Q: The target is a helix-turn-helix domain protein from Kutzneria: MHESRDTESATFGALADPSRRAVLRLLSEHPELTASQIAAGFHHIGRTAVSTHLRILREAGLVQERRQGRFRLYSLRTRPVEEAVTVLSRLVTTHRHQPHHRVEQPIRLTGG

The starting design is a 77-residue minibinder: MRGLSGEELEELREREIERIRRIGLYEFAELLYEFMVVKRRLAENPSPELEERLERVIERYEALKAAYERELARARQ

How does it sit?

A: The structures and binding outcomes here all come from computation, not measurement. The binder presents two helices. On the first, R22 hydrogen-bonds to the backbone of target S28 and H30, while L25, F28, L32, Y33 and F35 cover a largely nonpolar surface that includes target F12, L15, V81, L88 and L91. The second helix lies against target V85, V92 and H95, and its E62 forms a salt bridge with target R96.

Q: I'm tempted to drop the binder variant R21E+R22Q+L42F. Would I miss a better binder?

A: No, predicted binding falls steeply. All three mutations are in the first helix. R22 reaches the backbone of target S28 and H30, whereas the shorter, neutral glutamine bonds to target L76 instead. E21 adds a hydrogen bond to target T78, and F42 meets target H101. Losing the arginine's grip is a plausible cause, though the mutations can't be separated.

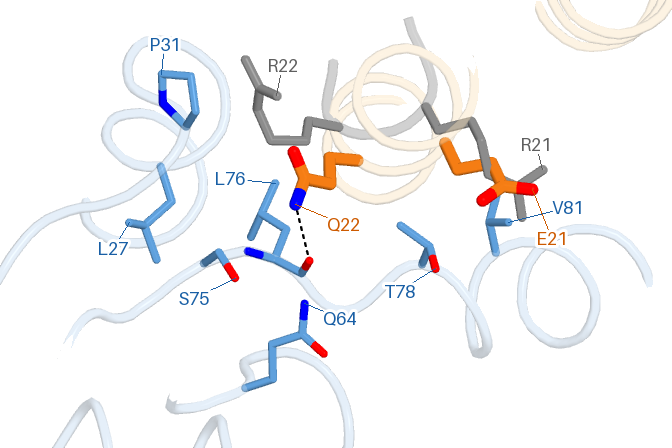
R22Q and R21E near target P31, L76 and T78, with old side chains gray, new ones orange and target residues blue. Each close-up shows one of several predicted models, with close polar atoms joined by dashes; the description keeps to bonds found in a majority of the models.

Q: Might Y26V+F28M+A67E be expected to bind more poorly?

A: No, it should bind better, and it becomes the working design. Two first-helix aromatics give way and the pose shifts. V26 keeps target L24 and S28 but trades R25 for L76. M28 only grazes target V85, where phenylalanine covered V81, V85 and L88. Position 67, in the second helix, stays off the interface. Binder E30 switches its salt bridge from target R21 to R25. Less bulk may let the helix settle better, but no single mutation can claim the gain.

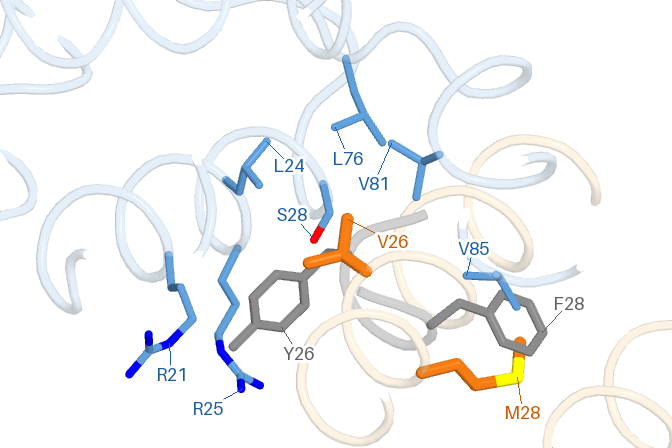
Y26V and F28M among target L24, R25, S28, L76 and V85.

Q: How does M36L compare with the working design?

A: Its predicted affinity is a close match. Leucine keeps methionine's contacts with target L88 and L91 and adds F12. Either hydrophobic side chain seems to suit this first-helix site, and M36 stays.

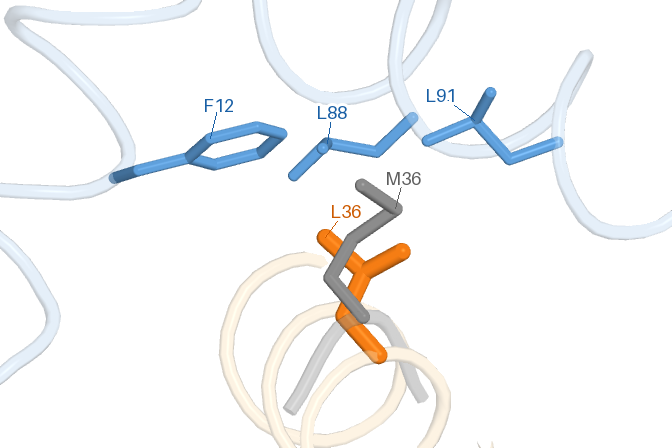
M36L beside target F12, L88 and L91.

Q: Gain, loss or no change from F35L?

A: No change is predicted. The ring touches target L91, V92 and H95, while leucine keeps only L91. New contacts from binder K39 to target L91 and binder E55 to target H95 may compensate. F35 stays.

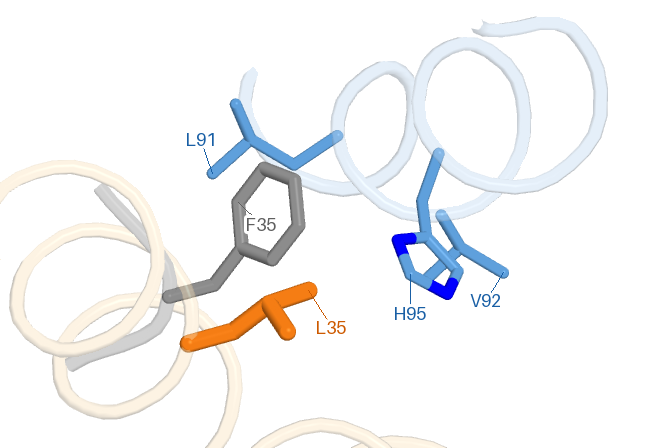
F35L beside target L91, V92 and H95.

Q: Say we engineered in E18F+R22K+L54E. Gain, loss or no real change?

A: A predicted loss. Lysine still rests on target S28 and L76, but keeps only the H30 bond of arginine's two backbone hydrogen bonds. F18 skims target T78, as glutamate did, and E54 in the second helix sits closer against target H95. Arginine's branched tip may be better at bridging backbone oxygens, though the other mutations could contribute.

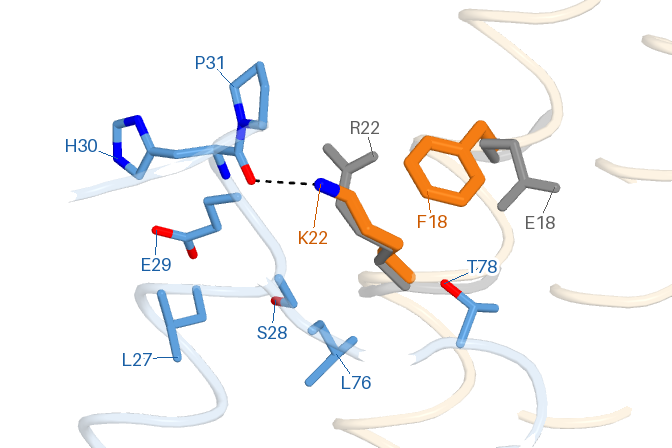
R22K and E18F near target S28, H30, L76 and T78.

Q: Would dropping A29L from the panel mean missing a better binder?

A: Yes, it is predicted to bind better, and it joins the working design. Alanine, midway along the first helix, hardly reaches target L15 and V85. Leucine fits against both, plus T11 and A84. It probably fills a mostly hydrophobic hollow that a methyl group leaves open.

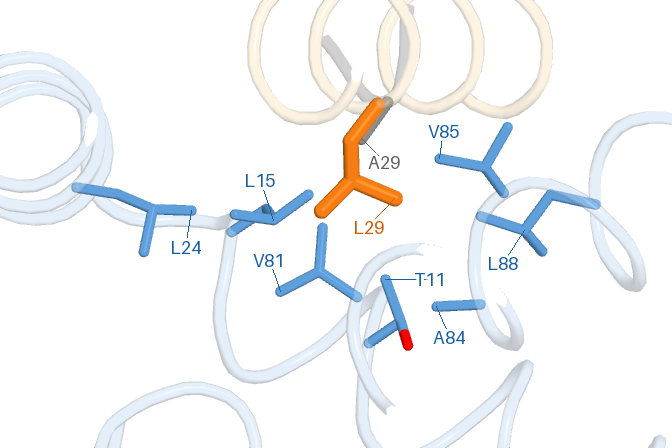
A29L among target T11, L15, A84 and V85.

Q: Should we expect poorer binding from M28F+R40Y+E52F?

A: Yes, poorer binding is expected. F28 extends methionine's contact with target V85 to V81 and L88, but binder L29 loses target T11 and A84. Y40 gives up arginine's contact with target F12, and position 52 in the second helix stays clear of the target. The restored ring may unseat the neighboring leucine, although it isn't tried alone.

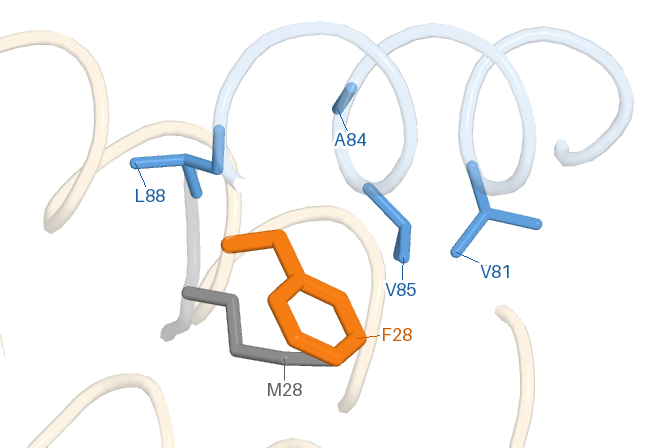
M28F beside target V81, V85 and L88.

Q: Where does F35V stand against the working design?

A: About level in predicted affinity, so it isn't adopted. Valine holds target L91 and lets go of V92 and H95, while binder L54 and E55 pick up H95. As with leucine, the ring appears dispensable.

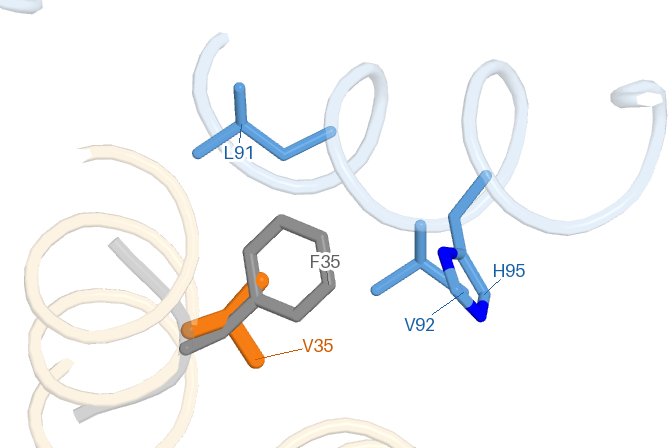
F35V near target L91, V92 and H95.

Q: Is L29I a gain, a loss or no change?

A: A computed loss. Isoleucine retains target L15 and V85 but misses T11 and A84. It is as hydrophobic as leucine, so shape is the likely reason: branching next to the backbone puts its bulk in a different place.

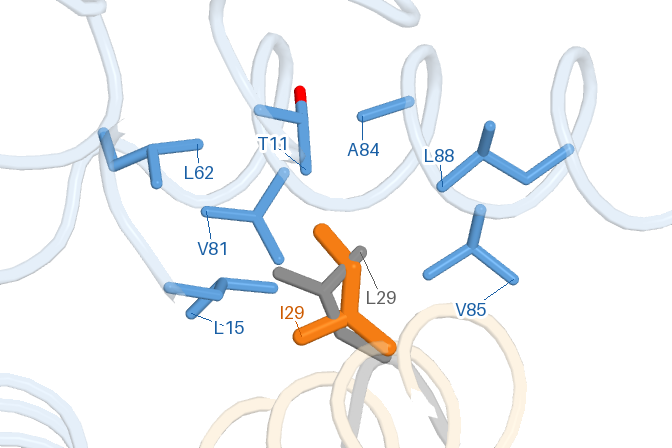
L29I among target T11, L15, A84 and V85.

Q: Suppose we built in L25F+M36F+K39L. What happens to binding?

A: The prediction is a large loss. Along the first helix, L25 lies against target E82 and V85, whereas phenylalanine merely brushes L62, R77, R79 and V81. F36 keeps target F12 and L91 but loses L88, and L39 cannot make lysine's hydrogen bond to target H95. The salt bridge from binder R21 to target E82 also goes. The rings may fit badly, but the blame can't be divided.

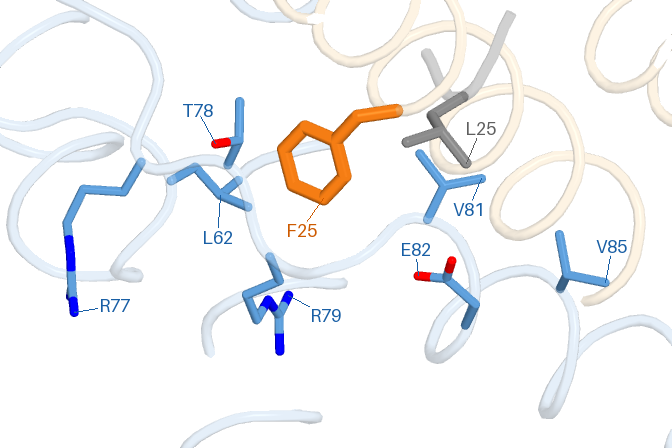
L25F near target L62, R77, V81, E82 and V85.

Q: If I leave L4G out, do I miss a better binder?

A: No, it is predicted to bind about the same. Position 4 lies in a loop near the binder's N-terminus, where neither residue makes lasting contact with the target. L4 stays.

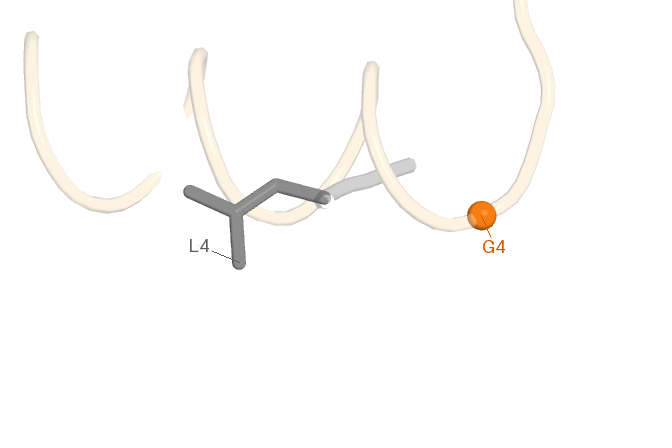
L4G, with the old binder laid onto the new pose and no target residue near enough to draw.

Q: Might M36L bind more poorly now that L29 is present?

A: No, binding should be similar. In this background, methionine and leucine both touch target F12, L88 and L91, so they again look interchangeable. The working design keeps methionine.

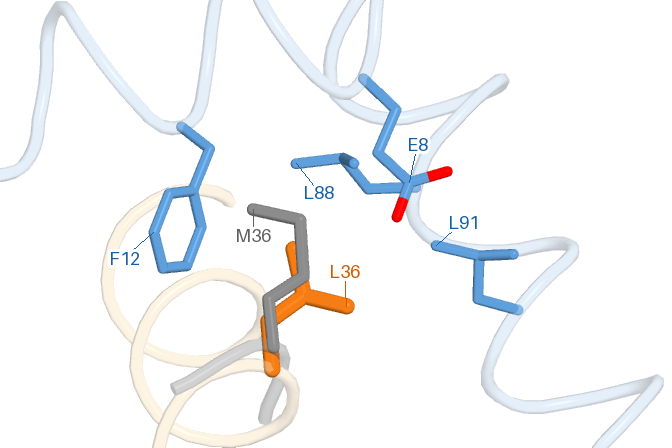
M36L near target E8, F12, L88 and L91.

Q: How does L25M+L29A+E71A compare in affinity?

A: It is predicted to fall far short of the working design. A29 loses target T11 and A84 and only skims L15 and V85. M25 preserves leucine's contacts with target E82 and V85, and position 71 in the second helix touches no target residue. Since A29L helps on its own, reversing it probably accounts for part of the drop.

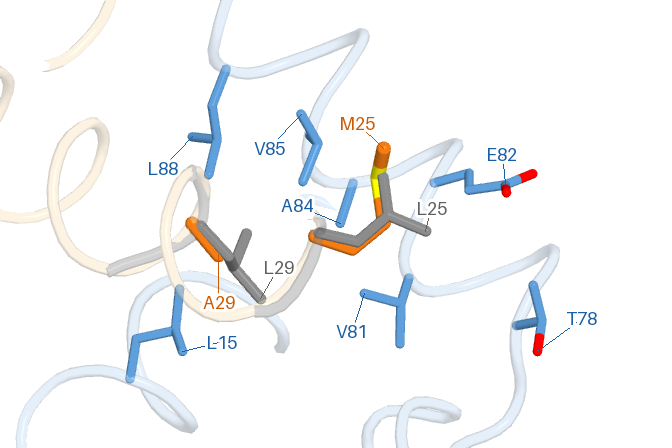
L29A and L25M near target L15, E82, A84 and V85.

Q: Gain, loss or no change from R40A?

A: No change in modelled binding. Arginine rests on target F12 and alanine can't reach it. That contact seems to add little, perhaps because binder Y33, M36 and V37 also cover the ring. R40 stays.

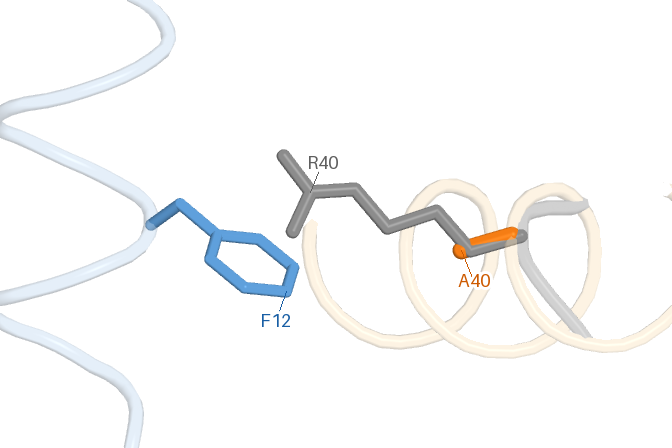
R40A beside target F12.

Q: Say we introduced R21K+L29S+K39E. Which way does binding go?

A: Sharply down, by prediction. Small, polar S29 barely reaches the hydrophobic site that leucine fills. K21 keeps target T78 but loses the salt bridge to target E82, and E39 loses the hydrogen bond to target H95. Serine is a likely contributor, given the other results at 29, but the lost polar contacts may matter too.

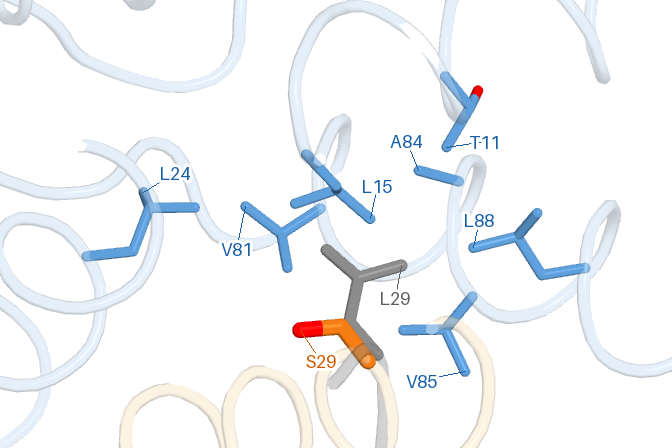
L29S among target T11, L15, A84 and V85.

Q: I'm tempted to skip E27L+E30D+F35A. Would that cost me a better binder?

A: No, its predicted binding is much the same, so nothing is carried forward. L27 loses a faint contact with target R25. D30 keeps the negative charge and pairs with target R21 as well as R25, while A35 retains only target V92. These first-helix changes may each be mild, or may offset one another.

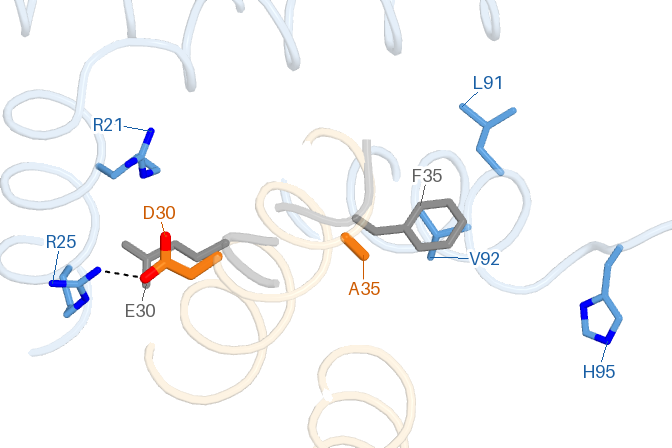
F35A and E30D with target R21, R25, L91, V92 and H95.

Q: Would V37R be expected to weaken binding?

A: No, it should be similar. Valine lies against target F12, while arginine only grazes it. Tolerating a long, charged side chain suggests that this position is at the rim of the interface. V37 stays.

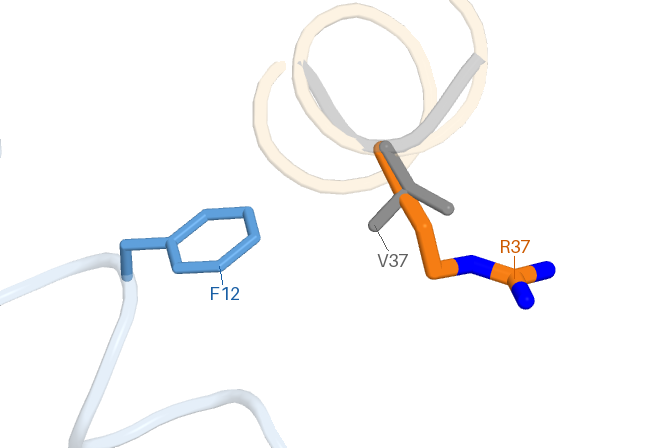
V37R beside target F12.

Q: How does L32F+R40M+L54A measure up to the working design?

A: It falls short in predicted affinity. L32, in the first helix, contacts target V85, L88 and S89. Phenylalanine keeps L88 but otherwise moves to L15, V87 and L91, and binder L29 loses target T11. M40 still touches target F12, and A54, like leucine, scarcely meets target H95. The ring may disturb the packing around L29, though that mutation isn't isolated.

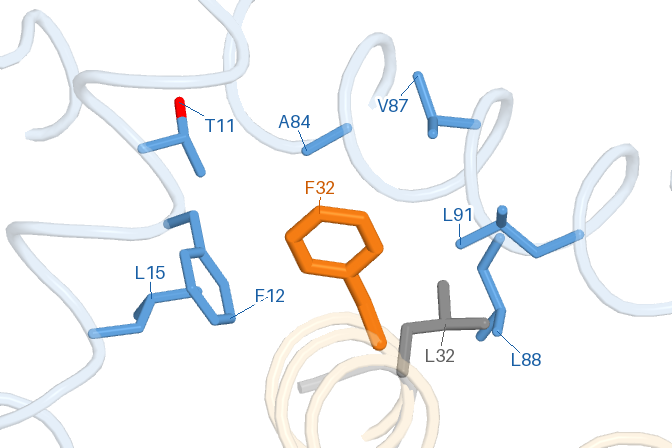
L32F among target T11, L15, V87, L88 and L91.

Q: Which design comes out best overall?

A: The one carrying Y26V+F28M+A29L+A67E. It is predicted to bind far better than the starting design, and its interface is modelled with confidence.

Its sequence is: MRGLSGEELEELREREIERIRRIGLVEMLELLYEFMVVKRRLAENPSPELEERLERVIERYEALKAEYERELARARQ

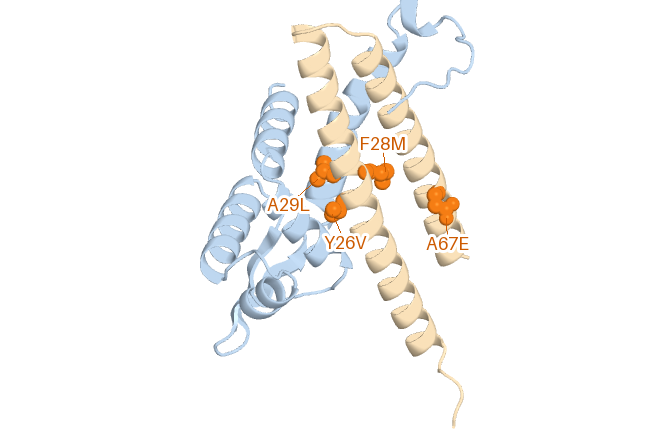
The final complex, with the target pale blue, the binder pale orange and side chains that differ from the start as orange spheres.

Q: So what does this target want from a binder?

A: The predictions favor a helix that lays well-fitted hydrophobic side chains along the target's nonpolar face. The clearest preference is leucine at binder position 29, against target T11, L15, A84 and V85; both alanine and isoleucine do worse. Around it, they favor L25, V26, M28 and L32. Variants with phenylalanine at 25, 28 or 32 fare worse, though always alongside other mutations.

Among polar contacts, the predictions lean toward keeping binder R22 on the backbone of target S28 and H30, binder R21 by target E82, and binder K39 by target H95, again on evidence from combined mutations. Either acidic residue at 30 pairs with target R25. Binder Y33, over target F12 and L15, and I58 and E62 in the second helix also form part of the interface, but are never varied.

There is more freedom at 35, which accepts smaller hydrophobic residues, at 36, which takes methionine or leucine, and at 37 and 40. The things to avoid, on these predictions, are shrinking or reshaping L29, crowding it with aromatic rings, and giving up the arginines at 21 and 22.